Side-chain swaps in a minibinder modelled against FliW

The binder covered a surface of the Clostridium botulinum flagellar assembly factor FliW made mostly of loops, with aromatic and aliphatic side chains lying beside an acidic stretch. All structures and changes in binding were computed, and none was measured experimentally.

Target sequence: MKLNTKYHGCIEYEEKDVIYFQKGIPGFEELNKFIIFPVEDNEVFLVFHSIENEDIGIIVTSPFNIENNYEIQLEEEQITNLKLQDEKDALVLNTVTLDSDIDKITVNLRAPIIINIKEKIGEQIIINSDKYKVKHSLFKEEA

Starting binder sequence: HLRYRNMNKRIVEALIKLLKRIVDIIYENGDDDDDDEDRKFLKKLERIIAVLEEILEKYFYRQ

In the starting model, the binder's first helix ran from target F45 and F139 past V39 to Y7 and H8. Its second helix reached target Y7 and the stretch from L98 to I105. Each mutant was made from, and compared with, the best design at that point, called the template.

R21N, in the first helix, was predicted to be neutral, and the template was kept. Asparagine rested against target V39 as arginine had, suggesting that this contact needed neither a long side chain nor a charge.

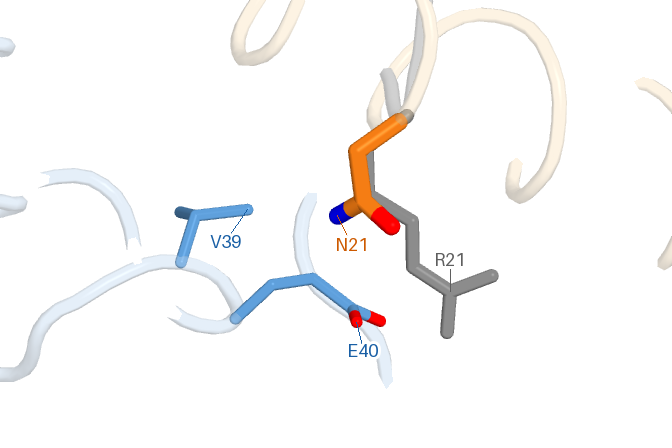
R21N beside target V39 and E40, with the old side chain in gray, the new one in orange and target residues in blue. Throughout, dashed lines are the polar contacts of just the one model drawn; the text counts only contacts that most of the models share.

R5Y+R47Q+I48R was predicted to be very harmful. In the template, binder R5 made a backbone hydrogen bond with target F139, R47 grazed target S100, and I48 lay against target D99, S100 and I105. The mutant could not be placed reliably, so its contacts were unknown. A charge at the closely packed position 48 was a plausible cause, but the swaps were not tested separately.

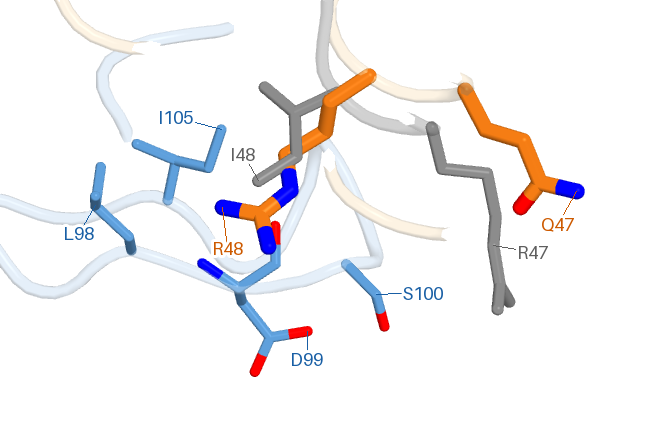
I48R and R47Q with target L98, D99, S100 and I105.

The predicted effect of F41Y, in the second helix, was positive, and this mutant became the template. Both rings lay against target Y7, which now also touched binder D38 more closely. Tyrosine keeps the aromatic face and adds a hydroxyl, which may have suited this partly polar spot.

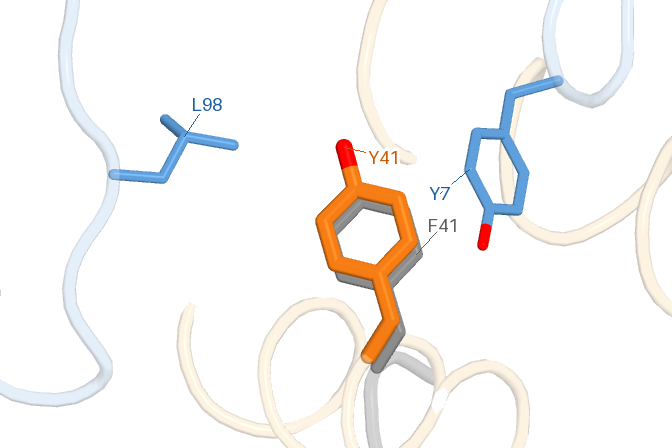
F41Y with target Y7 and L98.

K44M was predicted to be slightly helpful and was carried forward. On the template's second helix, lysine contacted only target D99, whereas methionine reached target L98, D99 and S100. A flexible, uncharged side chain may have settled more readily against the leucine of this loop.

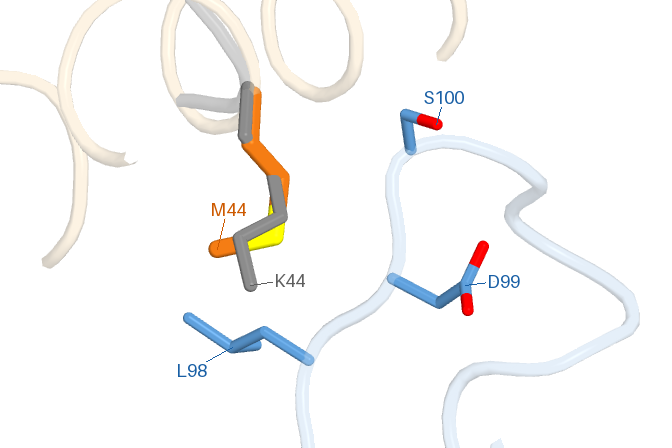
K44M with target L98, D99 and S100.

I25Y made little predicted difference and was not adopted. Isoleucine, on the first helix, had touched target Y7 and H8, while tyrosine touched target Y7 and G9. The larger ring appeared to trade one neighbor for another.

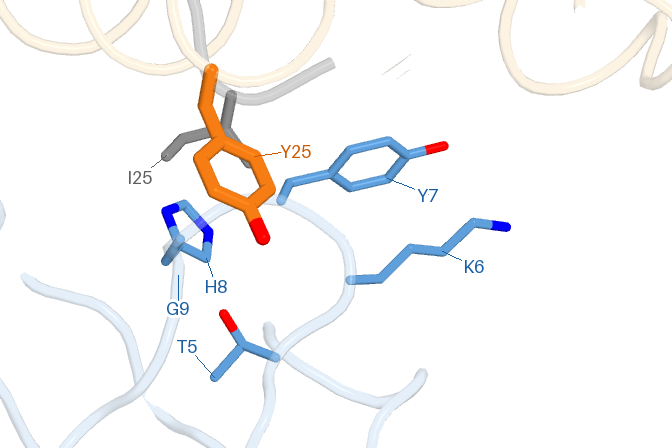
I25Y with target T5, K6, Y7, H8 and G9.

R3K+M7F+L15M was predicted to be harmless but brought no gain, so the template stood. In the binder's N-terminal loop, position 3 went from marginal contact to nothing lasting, and position 7 stayed on target F139. Binder M15 kept leucine's contacts with target F45 and F139 and added target L98, but binder I11 left target F45, possibly offsetting that addition.

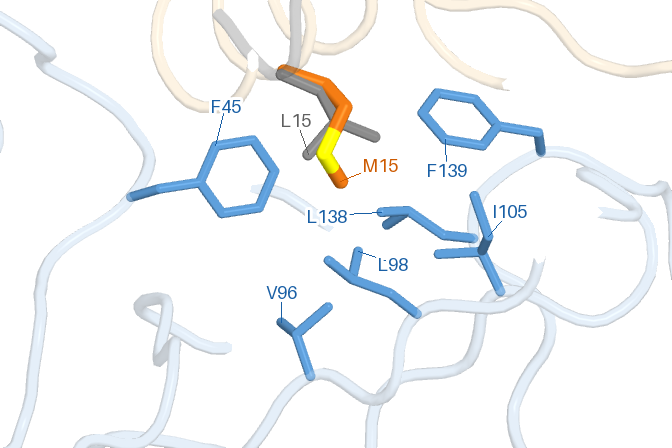
L15M with target F45, V96, L98, I105, L138 and F139.

For Y4H+V12M+L18F the predicted effect was positive, and all three swaps entered the template. Binder L18 had sat against target V39, F45 and I59; phenylalanine kept these and also reached target H8 and V47. Position 12 remained on target F139, while position 4 gave up target I102 and only brushed target E141. Better filling of a hydrophobic hollow by the ring was a reasonable inference, although no mutant isolated it.

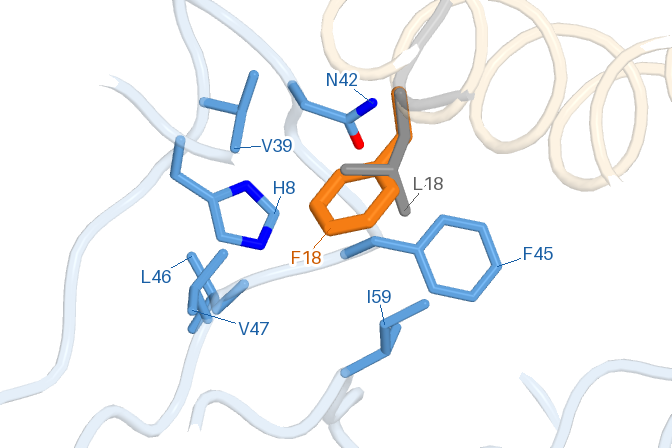
L18F with target H8, V39, N42, F45, L46, V47 and I59.

R10W+D38E+M44G had a strongly negative predicted effect. Tryptophan exchanged the salt bridge between binder R10 and target E43 for contact with target V44 and N65. Binder D38 had formed a salt bridge with target K6 and a hydrogen bond with target Y7, but the longer glutamate kept neither. Glycine, which also tends to weaken helices, removed the contacts of position 44 with target L98, D99 and S100. With three sites disturbed together, the loss could not be assigned to one.

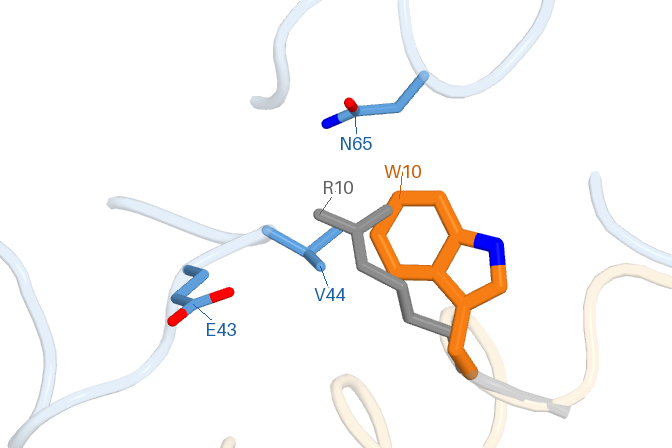
R10W with target E43, V44 and N65.

The loop swap R5P was predicted to be neutral and was left out. Neither arginine nor proline held a lasting contact. Binder R3 and H4 gained hydrogen bonds to target E141 without evident benefit.

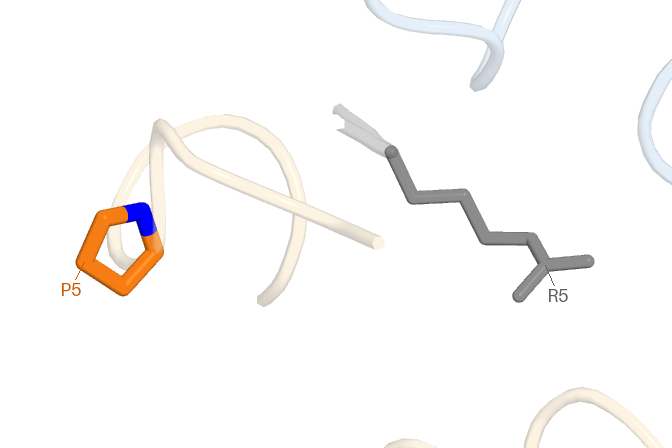
R5P, with the old binder laid onto the new pose and no target residue near enough to draw.

L15I was predicted to be harmless, and the template was unchanged. Isoleucine met target F45 and F139 just as leucine had, so this patch seemed to accept either branching pattern. The salt bridges from binder R10 and K17 to target E43 and D41 disappeared while the binder's N-terminal loop gained contacts.

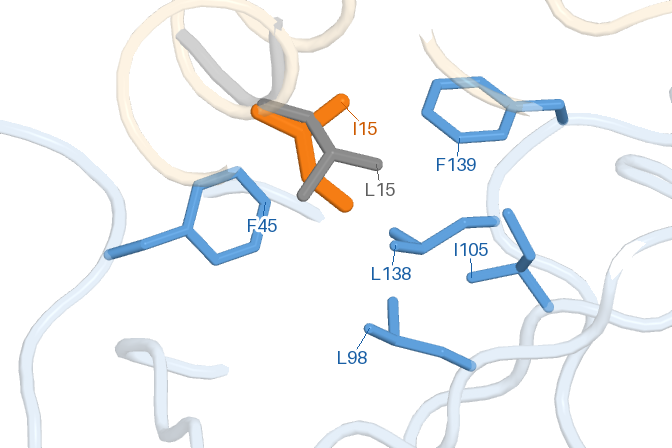
L15I with target F45, L98, I105, L138 and F139.

The predicted effect of H4R+R10L+L52K was sharply negative. Binder R4 gained a salt bridge with target E142, while L10 lost the one with target E43. K52 still lay against target I102 and F139, but brought a charge to hydrophobic neighbors, and binder I48 and V51 lost target L98 and I102, respectively. This suggested that lysine loosened the second helix, though the other swaps may have contributed.

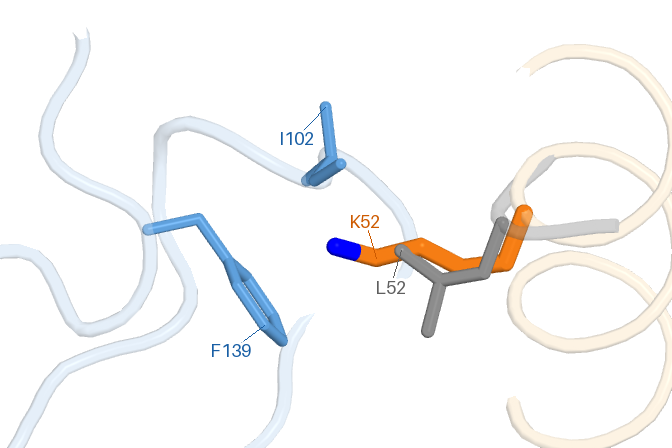
L52K with target I102 and F139.

N6H left predicted binding essentially unchanged and was not retained. Asparagine had no stable partner, whereas histidine lay against target F139 and E141 and made a backbone hydrogen bond with the former. The salt bridges of binder R10 and K17 were lost, which may have cancelled any gain in the loop.

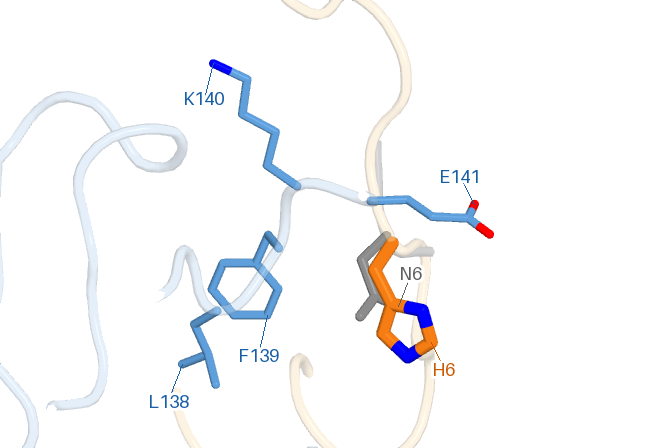
N6H with target L138, F139, K140 and E141.

I25D+Y41V+R47F was predicted to be severely harmful. Aspartate scarcely reached target Y7 and H8, which isoleucine had covered. Valine still touched target Y7 but offered no ring, and position 47 stayed on target S100. Binder F18 and I22 also lost target H8 and Y7, respectively. Reduced nonpolar cover over this target loop was a likely explanation, with the share of each swap unresolved.

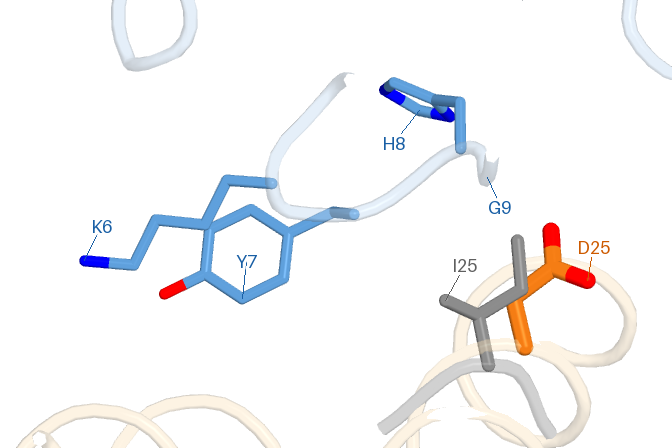
I25D with target K6, Y7, H8 and G9.

R21F had a neutral predicted effect, leaving the template in place. Phenylalanine kept arginine's contacts with target V39 and E40 and added target H8, but binder F18 lost target V39 and the first helix lost its salt bridges. Taken with R21N, this indicated a permissive position.

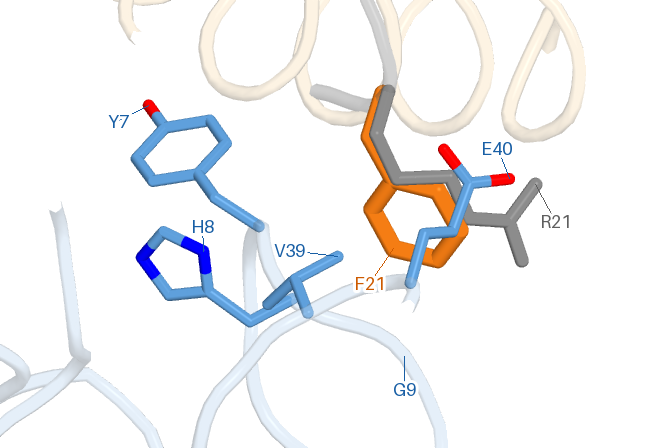
R21F with target Y7, H8, G9, V39 and E40.

I25Q was predicted to be harmless and was not carried forward. Glutamine kept isoleucine's contact with target Y7 but not with target H8. Position 25 thus tolerated an uncharged polar side chain, perhaps because glutamine, like tyrosine, was long enough to reach the target's ring.

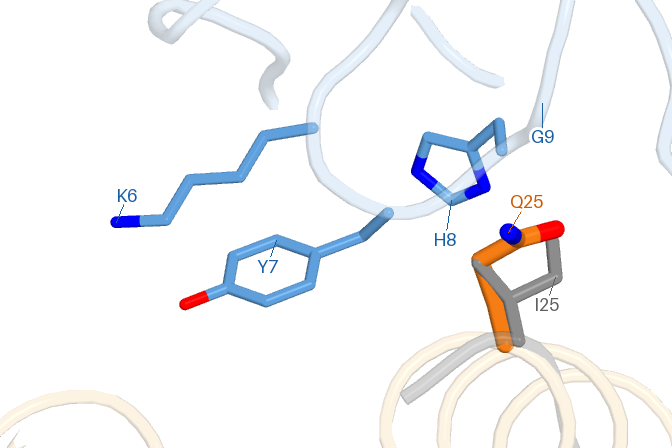
I25Q with target K6, Y7, H8 and G9.

For L45Y, in the second helix, the predicted effect was slightly negative. Tyrosine rested on target L98, which leucine had only skimmed, but binder Y41, one turn away, lost target Y7. The added bulk may have displaced a more useful contact.

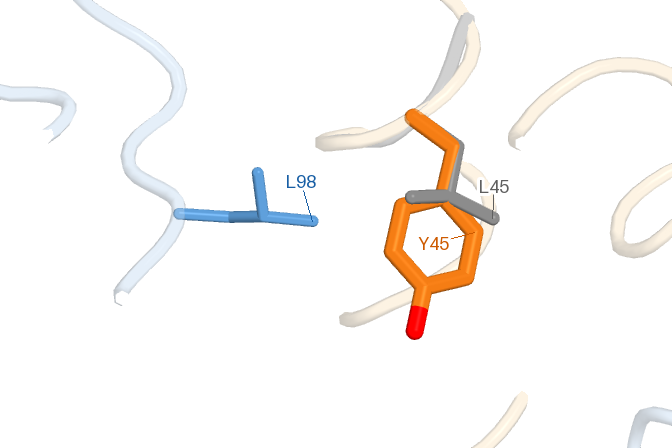
L45Y with target L98.

L15V was predicted to be neutral, and leucine was kept. The shorter valine held target F45 but no longer reached target F139, and binder I11 lost target F45. Binder H4 gained hydrogen bonds near the target's C-terminus, but the contacts did not clearly explain why the losses cost so little.

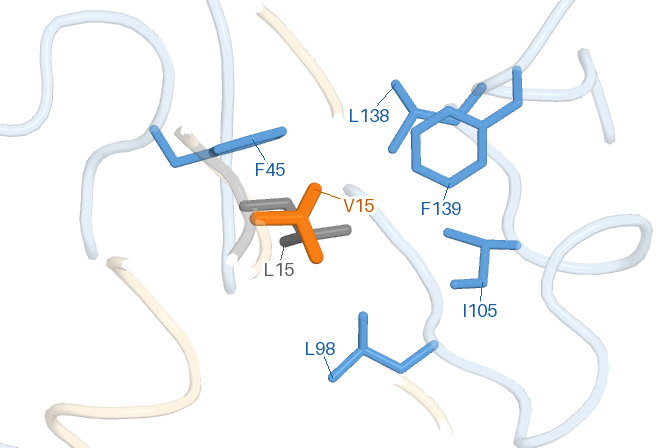
L15V with target F45, L98, I105, L138 and F139.

The best design overall was Y4H+V12M+L18F+F41Y+K44M. Relative to the start, the combined predicted effect was strongly positive, and the interface was modelled with confidence.

Final binder sequence: HLRHRNMNKRIMEALIKFLKRIVDIIYENGDDDDDDEDRKYLKMLERIIAVLEEILEKYFYRQ

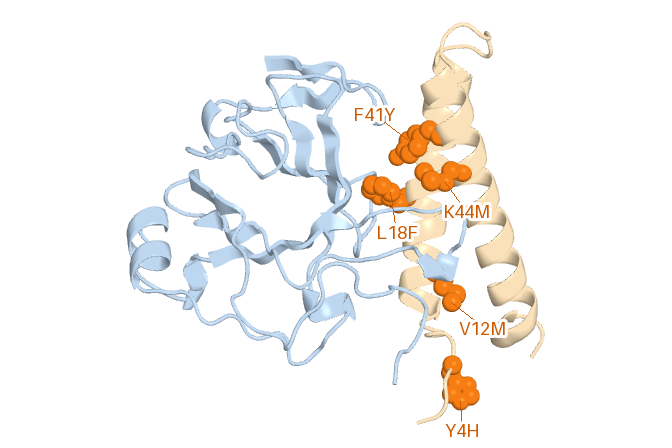
The final complex, with the target in pale blue, the binder in pale orange and side chains that differ from the start as orange spheres.

The predictions favored a hydrophobic face on the first helix. Binder F18, which arrived with two other swaps, sat among target H8, V39, F45, V47 and I59, while binder I11, M12 and L15 covered the patch formed by target F45, L138 and F139. Position 15 accepted several nonpolar side chains. Around target Y7, the favored arrangement was tyrosine at binder position 41, isoleucines at 22, 25 and 26, and an aspartate at 38 that also paired with target K6. Along the rest of the second helix, methionine was slightly preferred to lysine at 44, and aliphatic residues at 48, 51 and 52 met target L98, I102, I105 and F139.

Binder position 21 and the N-terminal loop tolerated varied side chains, position 25 accepted tyrosine or glutamine, and the salt bridges of binder R10 and K17 could be lost without a net predicted cost. The predictions went strongly against combinations that put a charge at binder position 25, 48 or 52, or that stripped the contacts of 10, 38 and 44 together, and mildly against a bulky ring at 45.